User: How can a binder grip a site that mixes prolines and aromatic rings with charged and hydrogen-bonding groups? It has to cover the greasy surfaces without leaving the polar ones unpartnered. Here the target is a DUF7662 domain-containing protein, and the binder is a 94-residue minibinder.

Target sequence: MSKYDGLRDHLRTRAGEVTYSLEEVADLVPGGLPPSAYRYPAWWSNGDRTHPHSRSWEDAGYAAYPDLALRRVRFVPAPPTAR

Starting binder: NKSDEELAKKIIKKVVKKSTSFKTISEFISFIKKQIKKELKKMSSKKVIKKFLKKLHKALKKVMPKHLEAIVIAIEDVLEDYDINFDASFYEDD

Modelled complex:
């Protein structure tokens, strides 16, 4: 069980590309997002199963594309990664 | 029992060595997380772990400022893995 399960479950209810402010994403995560989520694009990297946060949106079928200058993230439907 | 300083030096030595050979930033973050967790096995409370990680962050930042992105992400991942609350004050120099 991960603090990011709420984000995964929320994204599973969506269809198509969605864009959120970082604060909207934080509201889906108990305790909010860590400082790196606001500061480093690498925190939002796709394809790395060692990060619980990236597993959450990828397990929901999405890839994340941040724009930290605008404090937003775009979630785009992506093909499932091989296991 | 080793001092916090001695445990931090052990982690730093390994992380500095790896910094010359990783292929992706994700690989490096994973490596840093692994080295930290090995030393945390001897620590029994969230307060002790948080204090150690704060000291470790300061030490790694000083030795490896160009790798700060990977260091910070790795430390935050560890804090979250141990269910330790933290915020931006974690990075302050007091």
């Amino acid at each position: 069980m991960s603090k990011y399960d709420g984000l995964r479950d929320h994204l599973r209810t969506r269809a198509g590309e969605v864009t959120y402010s970082l604060e909207e994403v934080a509201d889906l995560v108990p305790g909010g997002l860590p400082p790196s989520a606001y500061r480093y694009p690498a925190w939002w990297s796709n394809g790395d199963r060692t990060h619980p946060h990236s597993r959450s949106w990828e397990d929901a079928g999405y890839a994340a594309y941040p724009d930290l200058a605008l404090r937003r993230v775009r979630f785009v439907p992506a093909p499932p990664t091989a296991r | 029992n080793k001092s916090d300083e001695e445990l931090a030096k052990k982690i730093i030595k390994k992380v500095v060595k790896k910094s010359t050979s990783f292929k992706t930033i994700s690989e490096f973050i994973s490596f840093i997380k692994k080295q930290i967790k090995k030393e945390l096995k001897k620590m029994s409370s969230k307060k002790v772990i948080k204090k150690f990680l704060k000291k470790l962050h300061k030490a790694l930042k000083k030795v490896m400022p160009k790798h700060l992105e990977a260091i910070v992400i790795a430390i935050e991942d560890v804090l979250e893995d141990y269910d330790i609350n933290f915020d931006a004050s974690f990075y302050e120099d007091d």

Model: The starting binder uses its second helix against target Ala42, Asp48, Thr50 and His51. Its fourth helix reaches from target Tyr40 and Trp43 past Ser36 to Lys3, and a trailing loop covers target Pro34 and Pro35. Every structure and binding outcome here comes from computation, with no measurement behind it. Each design mutates the reference, meaning the best binder so far, and is compared with it.

User: True or false: Glu69→Tyr is predicted to favor binding relative to the starting binder.

Model: False; predicted binding is essentially unaffected, so the reference stays. In the fourth helix, Glu69 rests against target Tyr40 and Ala42 and hydrogen-bonds to the Ala42 backbone. Tyrosine keeps the packing and drops the bond, which suggests that bond is dispensable.

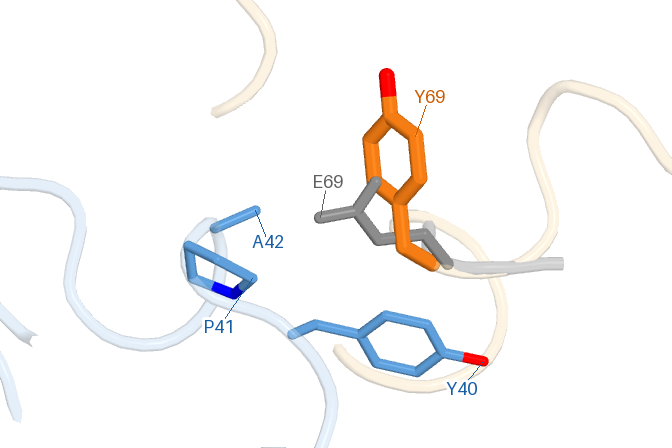
Binder Glu69→Tyr near target Tyr40, Pro41 and Ala42, with the old side chain gray, the new one orange and target residues blue. Here and below, any dashes link polar atoms that lie close in one sampled model; the text counts only contacts that most of the models share.

User: Which direction does predicted binding move with Val72→Gln and Asp81→Tyr?

Model: Upward, and this pair becomes the reference. Both lie in the fourth helix. Val72 only leans on target Tyr40, whereas glutamine's amide also hydrogen-bonds to it. Asp81 grazes target Pro52, and its replacement finds no lasting contact. The new bond is a plausible explanation, though neither mutation is tested alone.

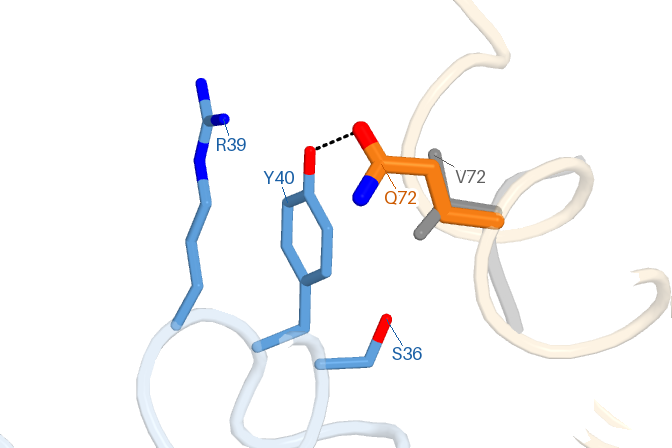
Binder Val72→Gln with target Ser36, Arg39 and Tyr40.

User: Is modelled binding worse or better with Glu69→Gln?

Model: Better, so Gln69 is carried forward. It still sits against target Tyr40 and Ala42 but lacks glutamate's bond to the Ala42 backbone. The contacts alone do not explain the gain; a neutral amide may be cheaper to shield from water than a carboxylate.

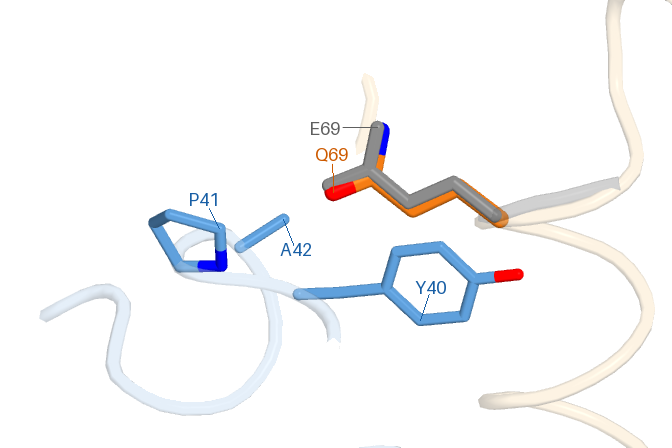
Binder Glu69→Gln with target Tyr40, Pro41 and Ala42.

User: What's the predicted binding outcome of Asp77→Glu with Glu92→Asn?

Model: An improvement, and both join the reference. In the fourth helix, Asp77 hydrogen-bonds to target His51. Glutamate, one carbon longer, preserves that bond and also lies against target His51 and His53. Loop position 92 has no stable contact either way, so the extra reach is the likelier cause, though it is not isolated.

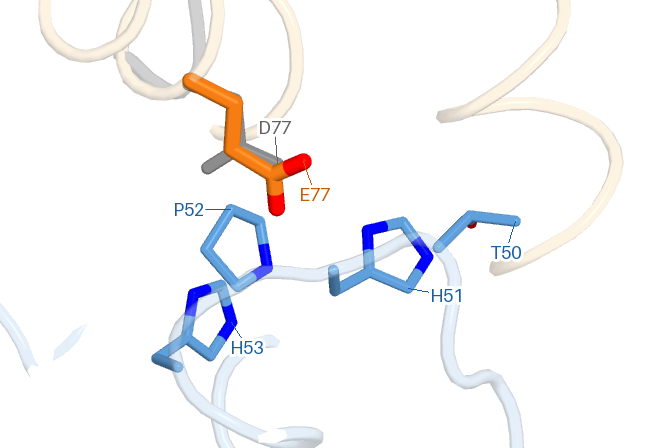
Binder Asp77→Glu with target Thr50, His51, Pro52 and His53.

User: Is Ile25→Tyr with Gln69→Tyr expected to be affinity-enhancing or affinity-reducing?

Model: Expected to be reducing, so the reference stands. Ile25, in the second helix, touches target Ala42, while Tyr25 loses its hold. Binder Ser30 and Lys33 also lose their bonds to target Thr50, although binder Ser26 gains one. Tyr69 covers the same residues as glutamine. The larger ring at 25 may displace the helix, but either mutation could contribute.

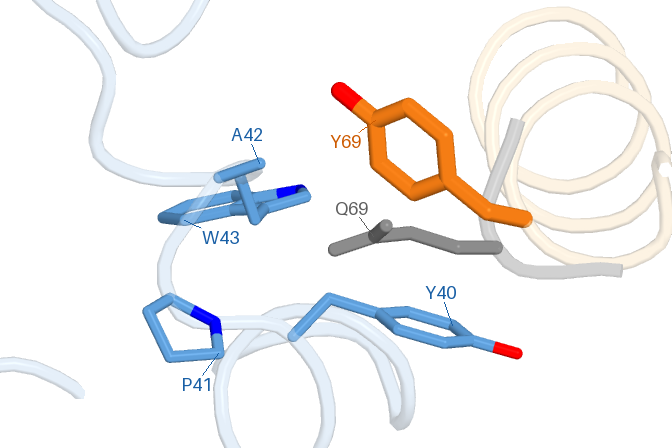
Binder Gln69→Tyr with target Tyr40, Pro41, Ala42 and Trp43.

User: Does Ser30→Val retain, exceed or fall short of the reference's predicted binding?

Model: It retains it in the prediction, and serine stays. This second-helix position trades a hydrogen bond to target Thr50 for nonpolar contact with it, and binder Lys33 loses its bond to the Thr50 backbone. Threonine offers both a hydroxyl and a methyl, which may let it accept either partner.

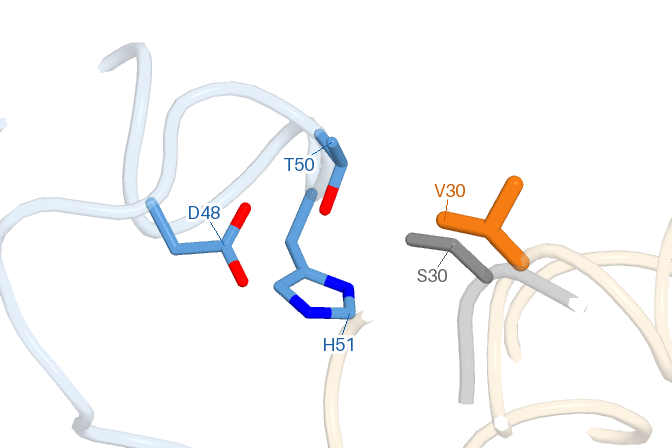
Binder Ser30→Val with target Asp48, Thr50 and His51.

User: True or false: Gln72→Phe with Phe86→Met is predicted to favor binding.

Model: False; it is predicted to disfavor binding strongly. In the current reference, Gln72 hydrogen-bonds to target Arg39 as well as Tyr40. Phenylalanine touches target Pro35 and Tyr40 but cannot form those bonds. In the loop, Met86 gives up the contact that Phe86 makes with target Pro34 and Pro35. Either loss could matter.

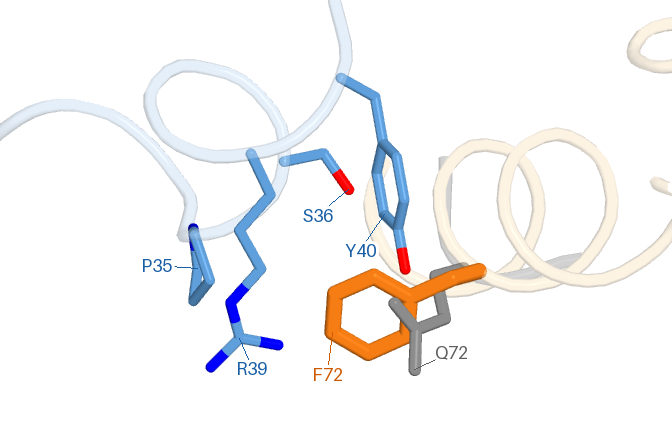
Binder Gln72→Phe with target Pro35, Ser36, Arg39 and Tyr40.

User: Which way does computed binding move with Glu77→Lys?

Model: Sharply downward in the model. Lysine still bonds to target His51 and exchanges packing on target His53 for a hydrogen bond, so the contacts look respectable. The charge reversal is the likely problem: these histidines may prefer a carboxylate, especially if partly protonated.

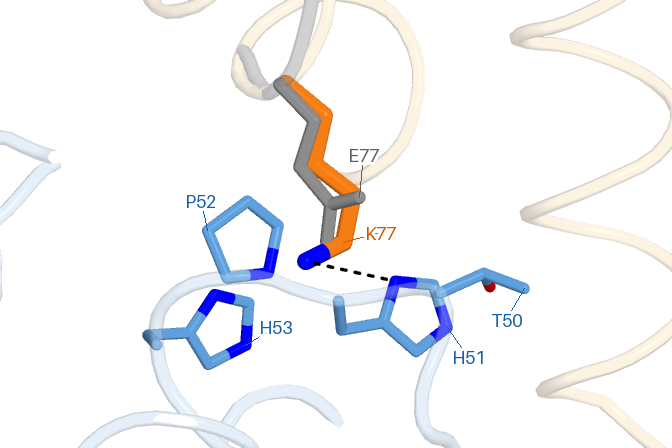
Binder Glu77→Lys with target Thr50, His51, Pro52 and His53.

User: Is predicted binding worse or better with Glu27→Lys?

Model: Better, and Lys27 enters the reference. This second-helix position only brushes target Asp48 with either side chain, but the backbone of binder Ser26 gains a hydrogen bond to target His51. Replacing a negative charge with a positive one near an aspartate plausibly helps even without a salt bridge.

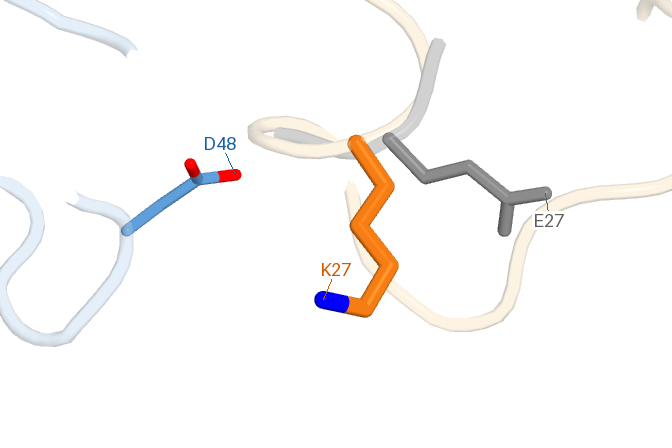
Binder Glu27→Lys with target Asp48.

User: What's the modelled outcome of Gln69→Glu with Glu76→Asp?

Model: A large reduction in predicted binding. Glu69 regains its bond to the target Ala42 backbone. In the fourth helix, Asp76 keeps glutamate's contacts, touching target Pro34 and bonding to the side chain and backbone of target Ser36. Binder Gln72, however, loses target Arg39 and bonds to the Ser36 backbone. The shorter acid may pull the helix out of position, but the pair shares the result.

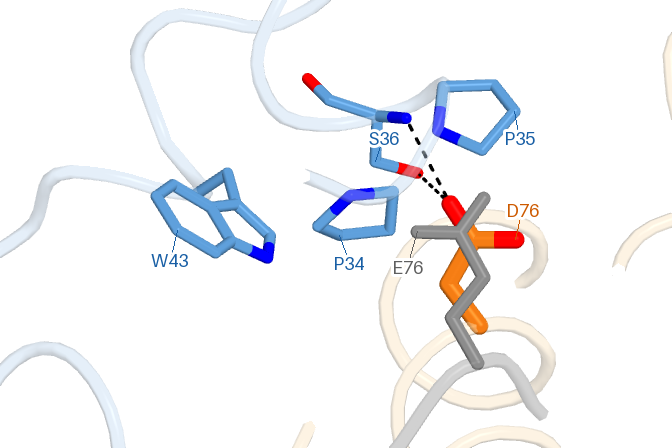
Binder Glu76→Asp with target Pro34, Pro35, Ser36 and Trp43.

User: Is Glu77→Arg expected to enhance or reduce affinity?

Model: Expected to reduce it greatly. Arginine keeps the bond to target His51 and adds a salt bridge to target Asp48, but no longer touches target His53. Taken with lysine, this suggests that a long, positive side chain suits this spot poorly, whatever new bonds it makes.

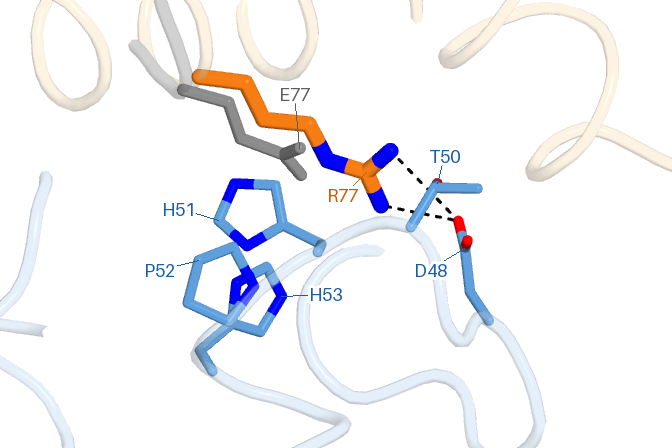
Binder Glu77→Arg with target Asp48, Thr50, His51, Pro52 and His53.

User: Does Glu80→Trp with Phe86→Trp retain, exceed or fall short of the reference's modelled binding?

Model: It is predicted to fall far short. Glu80, in the fourth helix, forms a salt bridge with target Lys3 and a hydrogen bond with target Tyr4. Tryptophan lies against both and target Pro52, but makes neither bond. Trp86 still covers target Pro34 and Pro35, while binder Gln72 loses its bonds to target Arg39 and Tyr40. Lost polar pairing and added bulk may both contribute.

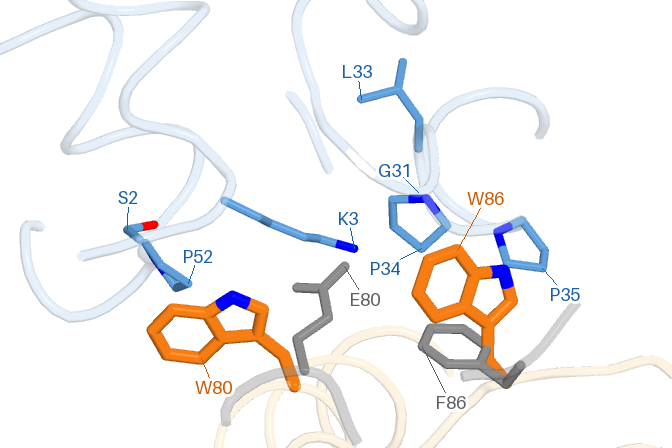
Binder Glu80→Trp and Phe86→Trp with target residues including Lys3, Pro34, Pro35 and Pro52.

User: True or false: Gln69→Glu with Asp93→Glu is predicted to favor binding.

Model: False; predicted binding is about the same, and the reference stays. Glu69 now touches only target Tyr40, and loop position 93 has no regular partner before or after. Glutamine's advantage at 69 therefore seems to depend on context. This also points to Asp76 as the likelier cause of the earlier drop.

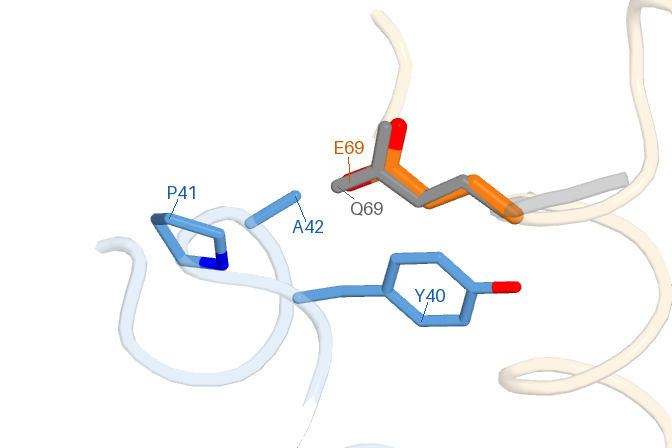
Binder Gln69→Glu with target Tyr40, Pro41 and Ala42.

User: Which direction does predicted binding take with Lys33→Arg and Phe86→Val?

Model: Downward. In the second helix, Arg33 keeps lysine's bond to the target Thr50 backbone and adds one to target His51. Val86 leaves the target's prolines, and binder Gln72 loses its bonds to target Arg39 and Tyr40. Valine may be too small to anchor the loop, though arginine's effect cannot be separated.

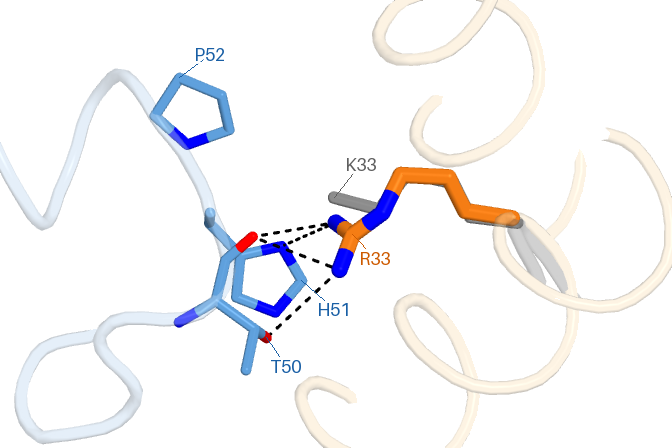
Binder Lys33→Arg with target Thr50, His51 and Pro52.

User: Is computed binding worse or better with Glu76→Ile?

Model: Far worse in the prediction, with no reliable bound arrangement emerging, so isoleucine's contacts cannot be read. It has no way to replace glutamate's hydrogen bonds to target Ser36, which suggests that they help position the whole binder.

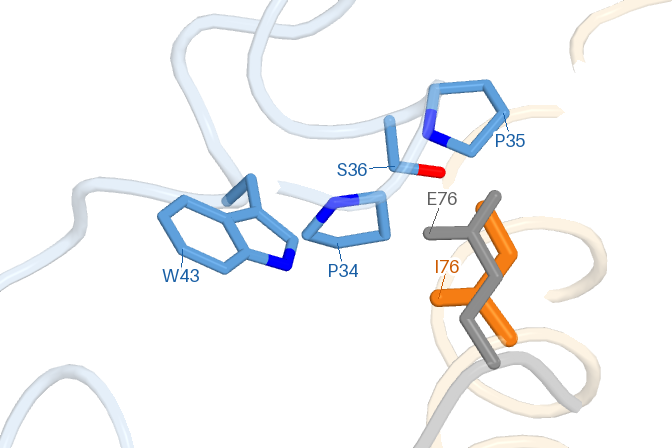
Binder Glu76→Ile with target Pro34, Pro35, Ser36 and Trp43.

User: What's the predicted outcome of Ile73→Val with Glu77→Phe?

Model: A large reduction in modelled binding. Ile73, in the fourth helix, nestles against target Tyr40, Ala42 and Trp43; the smaller valine misses Ala42. Phe77 touches target His51 but loses the hydrogen bond and the contact with target His53. The second helix also rearranges its contacts. Looser packing and the missing carboxylate could each be costly.

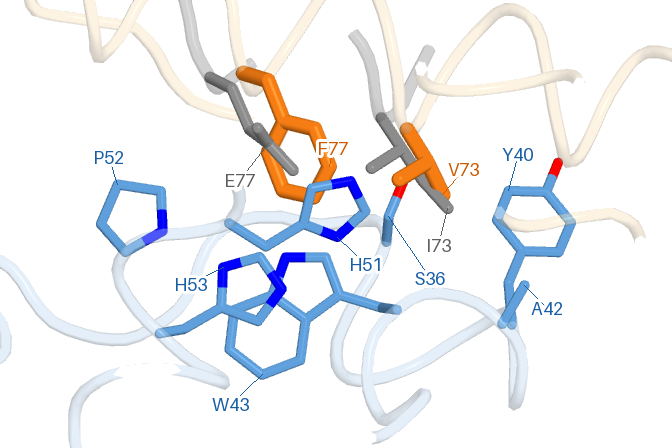
Binder Ile73→Val and Glu77→Phe with target residues including Tyr40, Ala42, Trp43, His51 and His53.

User: Is Glu80→Thr with Tyr91→Leu expected to be affinity-enhancing or affinity-reducing?

Model: Expected to be strongly reducing. Thr80 touches target Lys3 but loses the salt bridge and the bond to target Tyr4. In the loop, Leu91 still meets target Pro35 as tyrosine does. Binder Gln72 again loses its bonds, while binder Asn92 picks up target Tyr40. Both replacements of Glu80 accompany large drops, implicating its carboxylate, though neither comes alone.

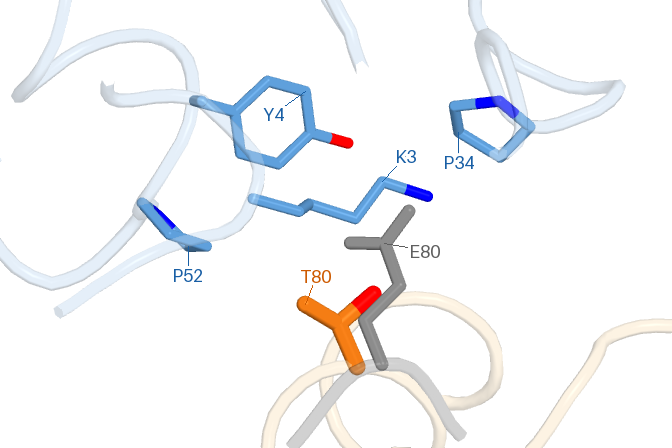
Binder Glu80→Thr with target Lys3, Tyr4, Pro34 and Pro52.

User: Does Glu77→Leu with Phe86→Thr retain, exceed or fall short of the reference's predicted binding?

Model: It falls short in the model. Leucine rests on target His51 without bonding to it or reaching His53, and Thr86 comes off the target's prolines. Binder Ser26 and Gln72 lose hydrogen bonds too, with Gln72 turning to target Ser36. Both mutations remove contacts, so neither can take sole blame.

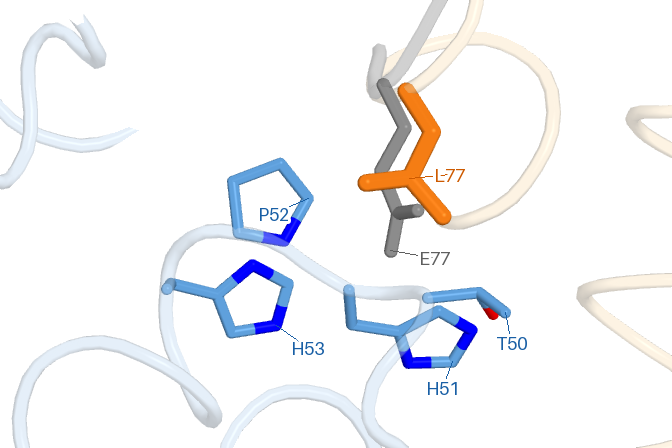
Binder Glu77→Leu with target Thr50, His51, Pro52 and His53.

User: True or false: Leu68→Val is predicted to favor binding.

Model: False; it is predicted to disfavor binding. Either side chain at this fourth-helix position only skims target Tyr40. Yet binder Gln72 swaps its bonds to target Arg39 and Tyr40 for one to Ser36, and binder Ile73 leaves Tyr40. The effect looks indirect, perhaps because valine, branched close to the backbone, suits a helix less well.

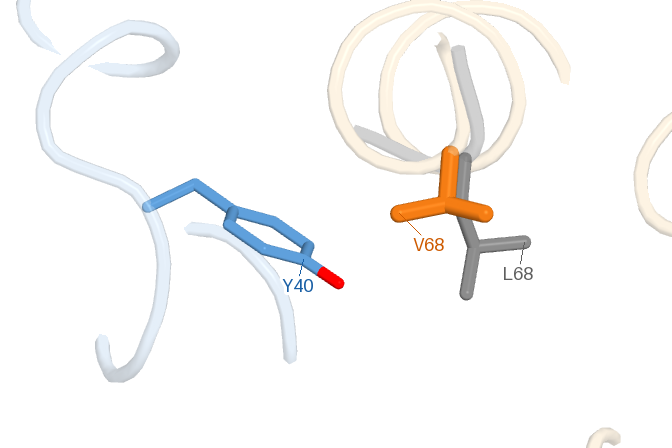
Binder Leu68→Val with target Tyr40.

User: Which design is best overall, and what does this target want from a binder?

Model: The best carries Glu27→Lys, Glu69→Gln, Val72→Gln, Asp77→Glu, Asp81→Tyr and Glu92→Asn. It is predicted to bind far better than the starting binder, with a confidently modelled interface.

Final binder: NKSDEELAKKIIKKVVKKSTSFKTISKFISFIKKQIKKELKKMSSKKVIKKFLKKLHKALKKVMPKHLQAIQIAIEEVLEYYDINFDASFYNDD

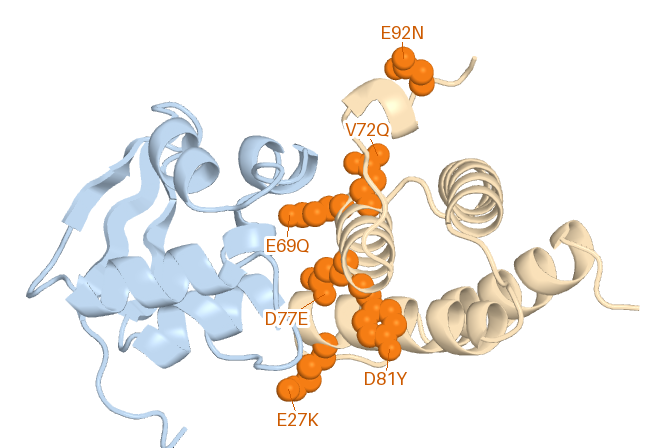
The whole final complex, with the target pale blue, the binder pale orange and side chains that differ from the start as orange spheres.

The predictions favor a row of glutamates on the binder's fourth helix: Glu76 for target Ser36, Glu77 for target His51 and His53, and Glu80 for target Lys3 and Tyr4. Beside them, they favor binder Gln72 bonding to target Arg39 and Tyr40, with Leu68 apparently supporting it.

For packing, the favored design has binder Ile73 against target Tyr40, Ala42 and Trp43, Ile25 on target Ala42, and Phe86 and Tyr91 over the target's prolines, although these positions are varied only in pairs. Lysine is preferred to glutamate at binder position 27, near target Asp48. Positions 30 and 69 are more tolerant, with glutamine favored at 69 in one context.

The clearest things to avoid, by these predictions, are lysine or arginine at 77, isoleucine at 76 and valine at 68. Paired mutations also caution against shortening Glu76, removing the acid at 80 or giving up the ring at 86.